# Mutational analysis of a nanobody designed against a Chloroflexota monooxygenase

Target, an antibiotic biosynthesis monooxygenase from a Chloroflexota bacterium: MKSSVAEGLYMAEHASIVRLTRFQPASGKRDELIRRLVDGAEGIRELEGCFGAQICTVRENPDVIVAISRWASQAAVDNFLRTTEAQRAEVAKLTATPPSVEHLISAT

Starting nanobody (VHH): EVQLVESGGGQVETGGSLRLSCQASGSVSSIFAMAWFRQRPGKEREFVATIYRRRGSTTYGSSVKGRFTISRDNAKSTVYLQMNSLKPEDTAVYYCYAMGRTGSSWGQGTQVTVSS

Co-folded model of the target and the binder:
Amino acid sequence: MKSSVAEGLYMAEHASIVRLTRFQPASGKRDELIRRLVDGAEGIRELEGCFGAQICTVRENPDVIVAISRWASQAAVDNFLRTTEAQRAEVAKLTATPPSVEHLISAT
Amino acid sequence: EVQLVESGGGQVETGGSLRLSCQASGSVSSIFAMAWFRQRPGKEREFVATIYRRRGSTTYGSSVKGRFTISRDNAKSTVYLQMNSLKPEDTAVYYCYAMGRTGSSWGQGTQVTVSS
Repeated sequence: MKSSVAEGLYMAEHASIVRLTRFQPASGKRDELIRRLVDGAEGIRELEGCFGAQICTVRENPDVIVAISRWASQAAVDNFLRTTEAQRAEVAKLTATPPSVEHLISAT
Repeated sequence: EVQLVESGGGQVETGGSLRLSCQASGSVSSIFAMAWFRQRPGKEREFVATIYRRRGSTTYGSSVKGRFTISRDNAKSTVYLQMNSLKPEDTAVYYCYAMGRTGSSWGQGTQVTVSS
């Protein structure tokens, strides 16, 4: 199935949701954190309603890692949160501060 | 809609080995990753190992890396945890965990006790 079919799964009248999470690795944990986030993103892409997931570093603040994921609906986000709760809690143990989360809604 | 049954727990001496098994049933085709967690006495549940369905990639908690190996038998819908060089600190209830397309499931846990 090509990517245009996946976009046909989103709600026709409603905005896509982008979930943006910022992580600050605990001392000595940066490589492990990135590895776990990258592996996690691979699994997340299989979840119903996920259009993509990407793990990024921030050039202006190299200590920050950003996870970006795109979702068809709030229901898809809720299922992601429920399904991955244990893994996200484990990832949080690798961080110096609690991860910060924003849910971005399409302006259009 | 996925059920998980662990087995293989028990008592073993320091330096010994055990192999845990976790068999999945129900909507097993939806599972994209399976994992082991453990809860040591008085501690929060902690990550041990994960194996992903698609490429079979594995990850391990730092306290078990090099001593424990997670593996999978796709035909039996079963994952294993081979635990070698066991230490008293490995004493815990070990839980199987499955992440599926529409949700996750936990097993009931199996006790591992490592004596001095």

The site is mostly helical and spans two stretches of the target. One carries the acidic D39, E42, E46 and E48 around G43 and L47; the other runs from N79 through T83, A86 and Q87 to E90 and K93. The binder's CDR2 faces the first, CDR3 and several framework aromatics face the second, and F32 in CDR1 bridges them.

Structures and outcomes are all computed: each effect is judged by how a structure prediction model rates the interface, with nothing measured in the lab. Each variant is made from and compared with the template, the best design so far. Mutated positions are always the binder's, and numbering runs sequentially along each chain, without an antibody scheme.

1. The first variant combines Y to W at position 52 in CDR2 with G to D at position 100 in CDR3. Y52 rests against target D39, and G100 grazes target L47 and T83. The variant underperforms the template in silico and cannot be placed reliably. Either a bulkier ring or an added carboxylate near this acidic surface could be responsible.

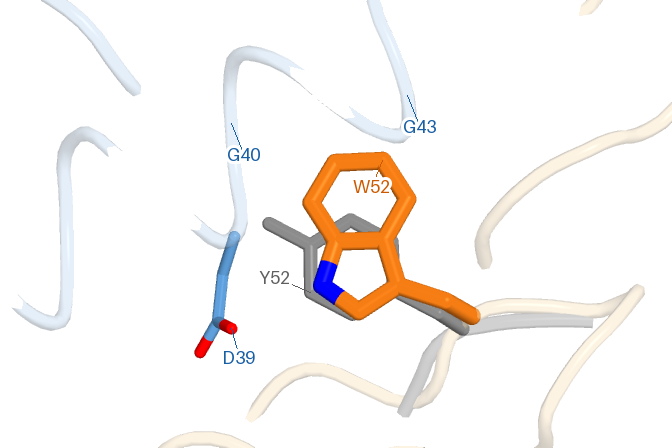
Y to W at position 52, with the old side chain gray, the new one orange and target D39, G40 and G43 blue. These views use one predicted model apiece and draw its polar contacts as dashes; the text goes by what most predictions agree on, which may be fewer bonds.

2. Y to E at position 52 alone replaces the ring that lies on target D39. In silico, this variant falls far below the template. Its binding mode is uncertain, but it probably suffers from both lost ring packing and repulsion between carboxylates.

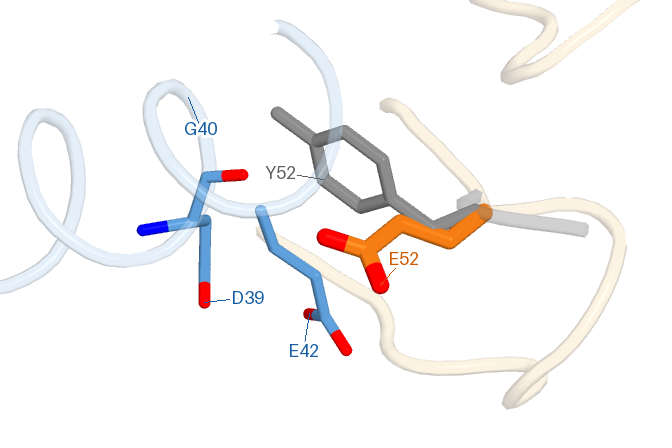
Y to E at position 52, overlaid on the earlier pose, with target D39, G40 and E42.

3. R to Q at position 54 in CDR2 accompanies Y to L at position 97 in CDR3. R54 only brushes target E46, while Y97 hydrogen bonds to the target's T83 backbone and contacts A86. The pair outperforms the template in silico and replaces it. Q54 lies against target E42, L97 hardly reaches A86, and binder T102 gains contact with target E48. A smaller residue at 97 may let CDR3 settle differently, although neither mutation is isolated.

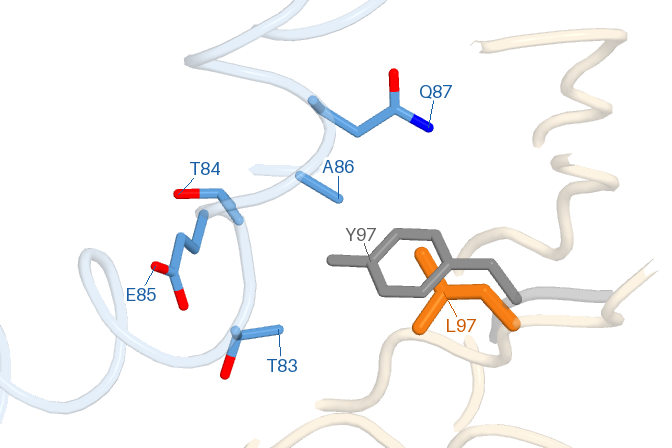
Y to L at position 97, beside target T83, A86 and Q87.

4. T to D at position 102 changes the CDR3 residue resting on target E48. The result underperforms in silico. D102 only skims target N79 and T83, and binder R101 loses its backbone hydrogen bond with E48, though binder F47 gains one to target E90. Repulsion from E48 plausibly shifts the loop.

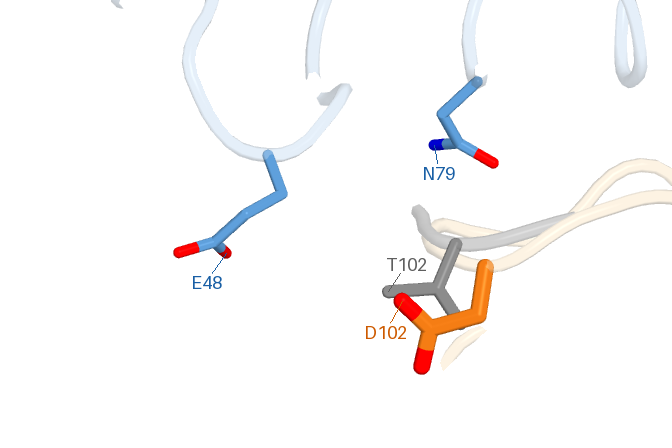
T to D at position 102, with target E48 and N79.

5. This variant carries Y to I at position 52 and S to L at position 104 in CDR3. Y52 covers target D39 and G43, and S104 sits against target T83. It underperforms by a wide margin in silico, with no dependable pose. Branched isoleucine may fit the helix less well than a flat ring, or leucine may crowd T83.

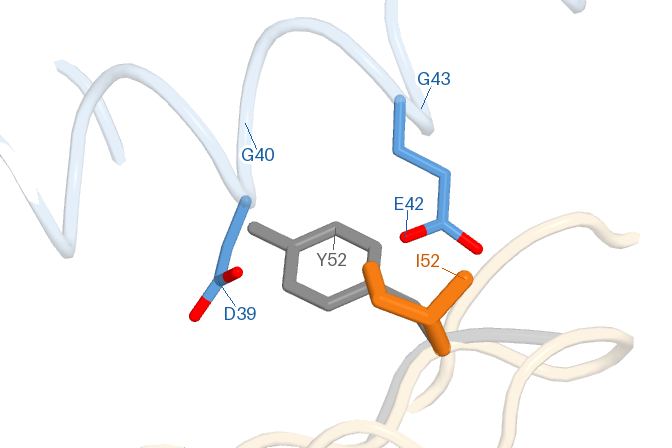
Y to I at position 52, overlaid on the earlier pose, with target D39, E42 and G43.

6. F to V at position 32 is paired with R to H at position 101 in CDR3. F32 contacts target G43, E46, L47 and T83. R101 forms a salt bridge with target E48 and backbone hydrogen bonds with E48 and N79. The variant underperforms severely in silico, and its contacts are unresolved. Valine is probably too short to span both target stretches, though histidine may also contribute.

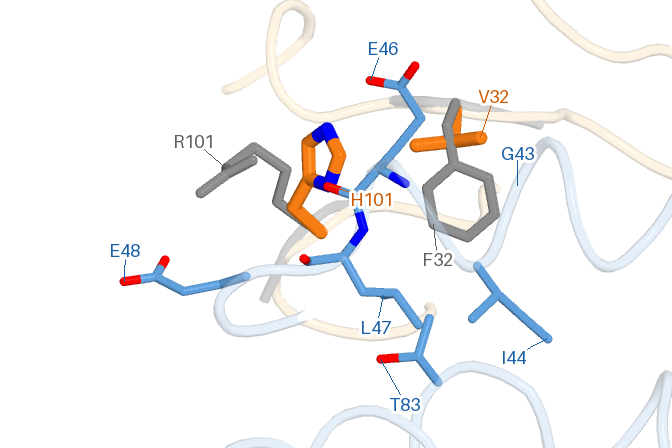
F to V at position 32 and R to H at position 101, overlaid on the earlier pose, with target G43, L47, E48 and T83.

7. R to M at position 55 alters a CDR2 residue that leans on target E42 and makes a backbone hydrogen bond to it. In silico, the variant underperforms. M55 keeps both interactions and binder F47 gains a backbone bond to target E90, so the contacts do not explain the decline. Loss of positive charge near the acidic stretch is one possibility.

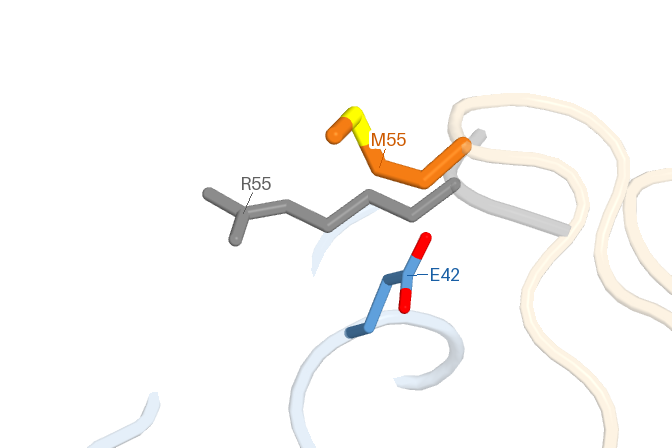
R to M at position 55, beside target E42.

8. Y to K at position 52 and R to V at position 101 replace the ring over target D39 and G43 and the salt bridge partner of target E48. Together they underperform heavily in silico, and the complex is poorly defined. Lysine could in principle pair with D39, but charge may be no substitute for ring packing; the valine's share is unknown.

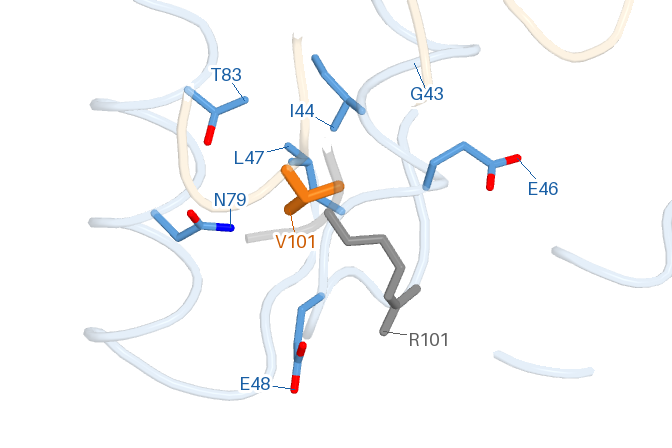
R to V at position 101, overlaid on the earlier pose, with target E46, L47, E48 and N79.

9. Within CDR3, R to Y at position 101 joins G to T at position 103. R101 engages target E48 and N79, and the G103 backbone hydrogen bonds to target T83. In silico, the variant greatly underperforms, yielding no trustworthy arrangement. A rigid ring and a beta-branched residue may be hard to fit into a loop that binds through its backbone.

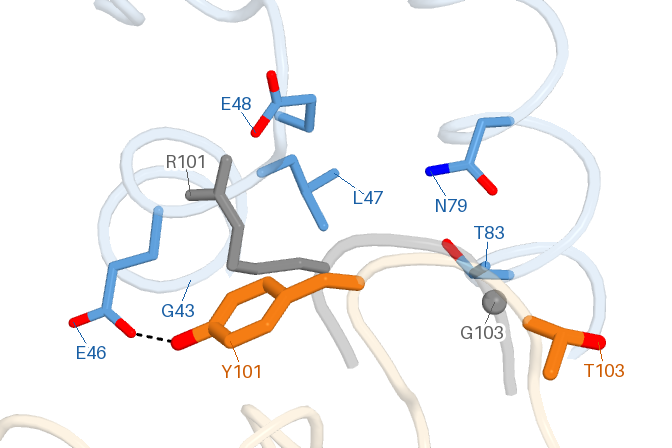
R to Y at position 101 and G to T at position 103, with target E48, N79 and T83.

10. R to K at position 53 in CDR2 comes with S to T at position 104. R53 forms a salt bridge with target E46, and S104 touches target T83. Although both mutations are conservative, the variant underperforms sharply in silico. No reliable contacts are available to explain this; lysine's shorter reach and threonine's extra methyl group are both candidates.

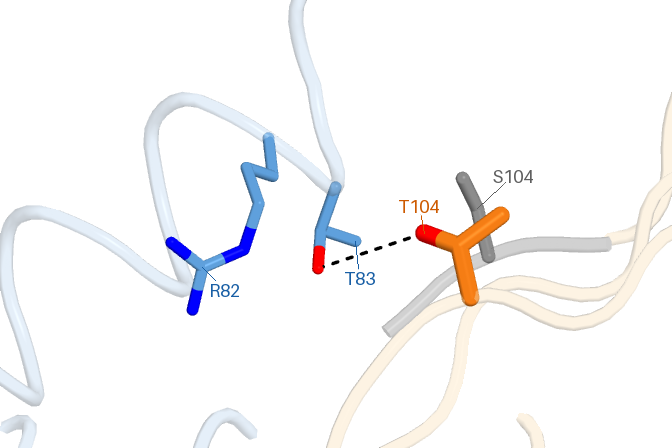
S to T at position 104, beside target R82 and T83.

11. F to S at position 32 and R to K at position 101 change the ring that spans target G43, E46, L47 and T83 and the arginine bonded to target E48 and N79. The template far outperforms this variant in silico. The pose is uncertain, but since lysine keeps the charge, loss of the ring seems the likelier cause.

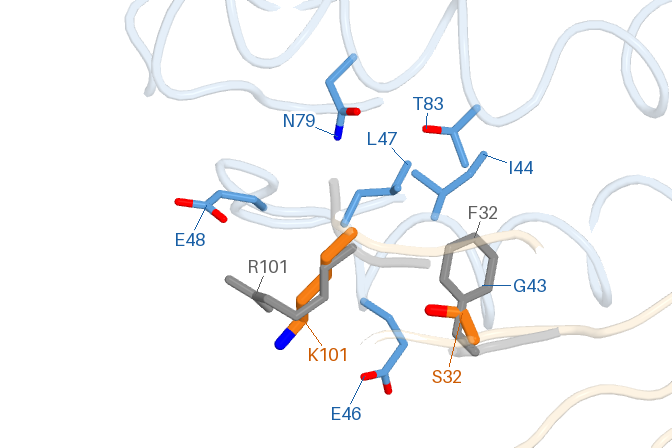
F to S at position 32 and R to K at position 101, overlaid on the earlier pose, with target G43, L47, E48 and T83.

12. M to N at position 99 in CDR3 is combined with R to Q at position 101. M99 lies against target T83 and Q87, while R101 bonds to target E48 and N79. The variant outperforms in silico and becomes the template. N99 hydrogen bonds to Q87 and the T83 backbone; Q101 bonds to the target backbone at E46 and E48 and rests on L47. Binder Q54 moves from target E42 to E46, and binder F47 gains a backbone bond to target E90. The new bonds appear to outweigh the loss of binder R53's salt bridge to E46 and binder T50's bond to Q87, but credit cannot be divided between the mutations.

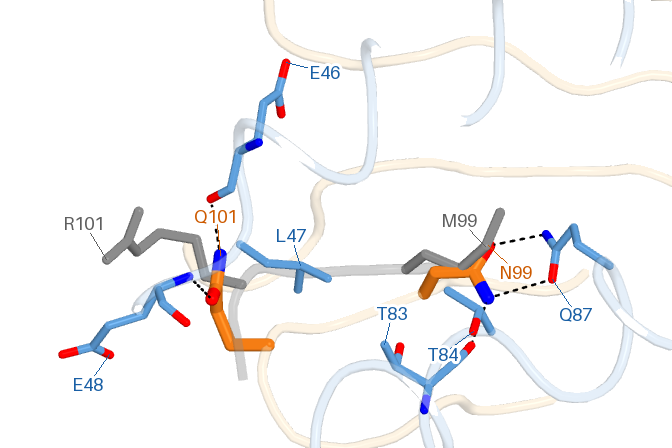
M to N at position 99 and R to Q at position 101, with target E46, L47, E48, T83 and Q87.

13. Q to A at position 54 is made alongside L to Y at position 97, restoring the starting tyrosine. Q54 contacts target E46 and makes a backbone hydrogen bond to it, and L97 lightly touches target A86 and Q87. The variant underperforms by a large margin in silico, without a credible pose. Alanine may give up packing on E46, or tyrosine may no longer fit the altered CDR3.

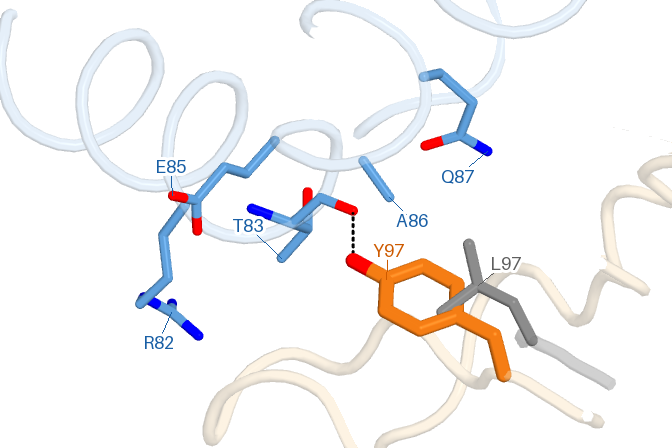
L to Y at position 97, with target T83, A86 and Q87.

14. F to N at position 32 accompanies S to G at position 57 in CDR2. F32 still spans target G43, E46, L47 and T83, and S57 hydrogen bonds to target E42. In silico, the pair strongly underperforms. N32 bonds to target N79 and T83 but leaves the acidic stretch, and the G57 backbone bonds to E46. Binder Y52 shifts from target D39 to E46, and binder N99 loses its bond to T83. The interface seems to rearrange, with new contacts that do not compensate for those lost.

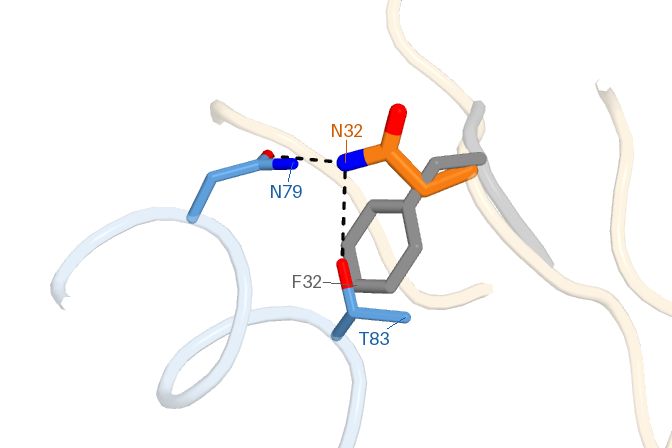
F to N at position 32, with the old binder overlaid on the new pose, beside target N79 and T83.

15. This variant has R to L at position 55 and S to G at position 104. R55 now only grazes target E42, while S104 remains against target T83. It underperforms drastically in silico, leaving the binding mode undetermined. Lost positive charge, a more flexible CDR3, or both may account for this.

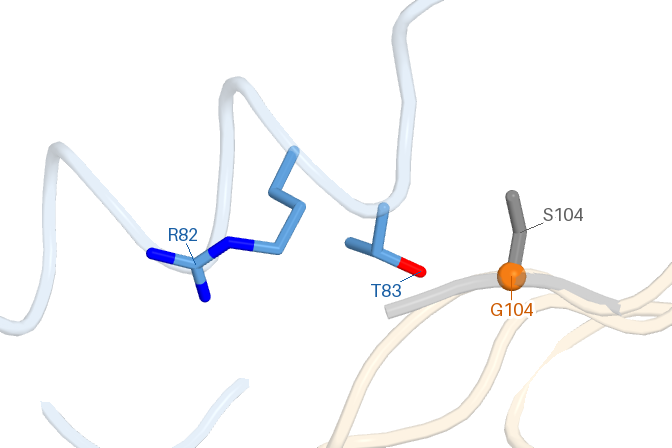
S to G at position 104, overlaid on the earlier pose, with target R82 and T83.

16. G to S at position 103 adds a small side chain where the binder's backbone hydrogen bonds to target T83. The variant outperforms the template in silico and is kept. S103 retains that bond, while binder E44 gains a salt bridge with target K93 and binder Y52 a hydrogen bond to the target's D39 backbone; binder T59 loses contact with target R36. Serine may steady the loop, but its own contacts do not explain the gain.

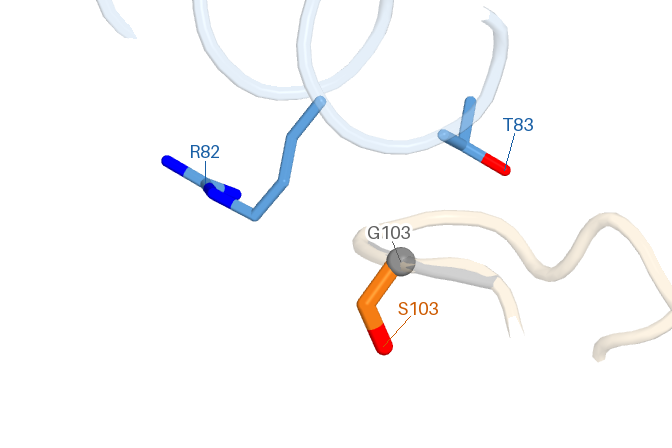
G to S at position 103, beside target R82 and T83.

Variant 16 is the best design overall. It carries Q54, L97, N99, Q101 and S103, far outperforms the starting nanobody in silico, and has a confidently predicted interface.

Final sequence: EVQLVESGGGQVETGGSLRLSCQASGSVSSIFAMAWFRQRPGKEREFVATIYRQRGSTTYGSSVKGRFTISRDNAKSTVYLQMNSLKPEDTAVYYCLANGQTSSSWGQGTQVTVSS

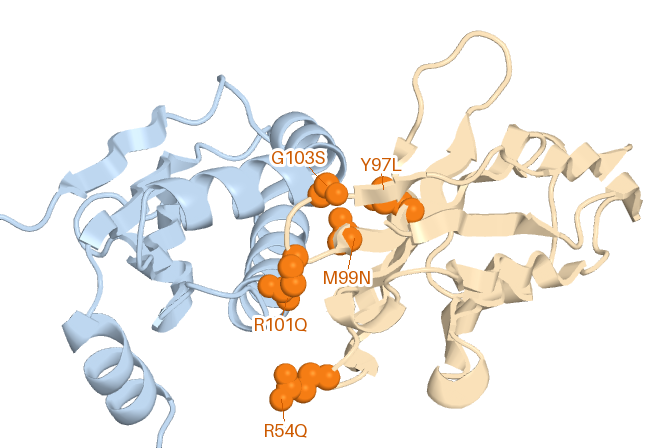
The final complex, with the target pale blue, the binder pale orange and side chains that differ from the start as orange spheres.

The predictions favor a binder with two aromatic anchors: F32, bridging target G43, E46, L47 and T83, and Y52, lying over target D39 and G43. Every variant that replaces either underperforms, although only Y to E at position 52 is tested alone. Binder Q54, S57 and T59 add hydrogen bonds along the acidic helix. In the framework, F37, F47 and W106 together cover target A86 and E90, and E44 pairs with target K93.

In CDR3, the predictions favor neutral polar side chains that reach the target's backbone, with N99 at T83 and Q101 at E46 and E48, alongside leucine at 97. Small residues at 100 and 102 to 104 hold the loop close to target N79, R82 and T83. The changes to avoid are added carboxylates facing the acidic stretch, as at binder positions 52 and 102, and removal of R55. Larger side chains at 100 and 104, threonine at 103 and glycine at 104 also look unfavorable, though that evidence comes only from paired mutations.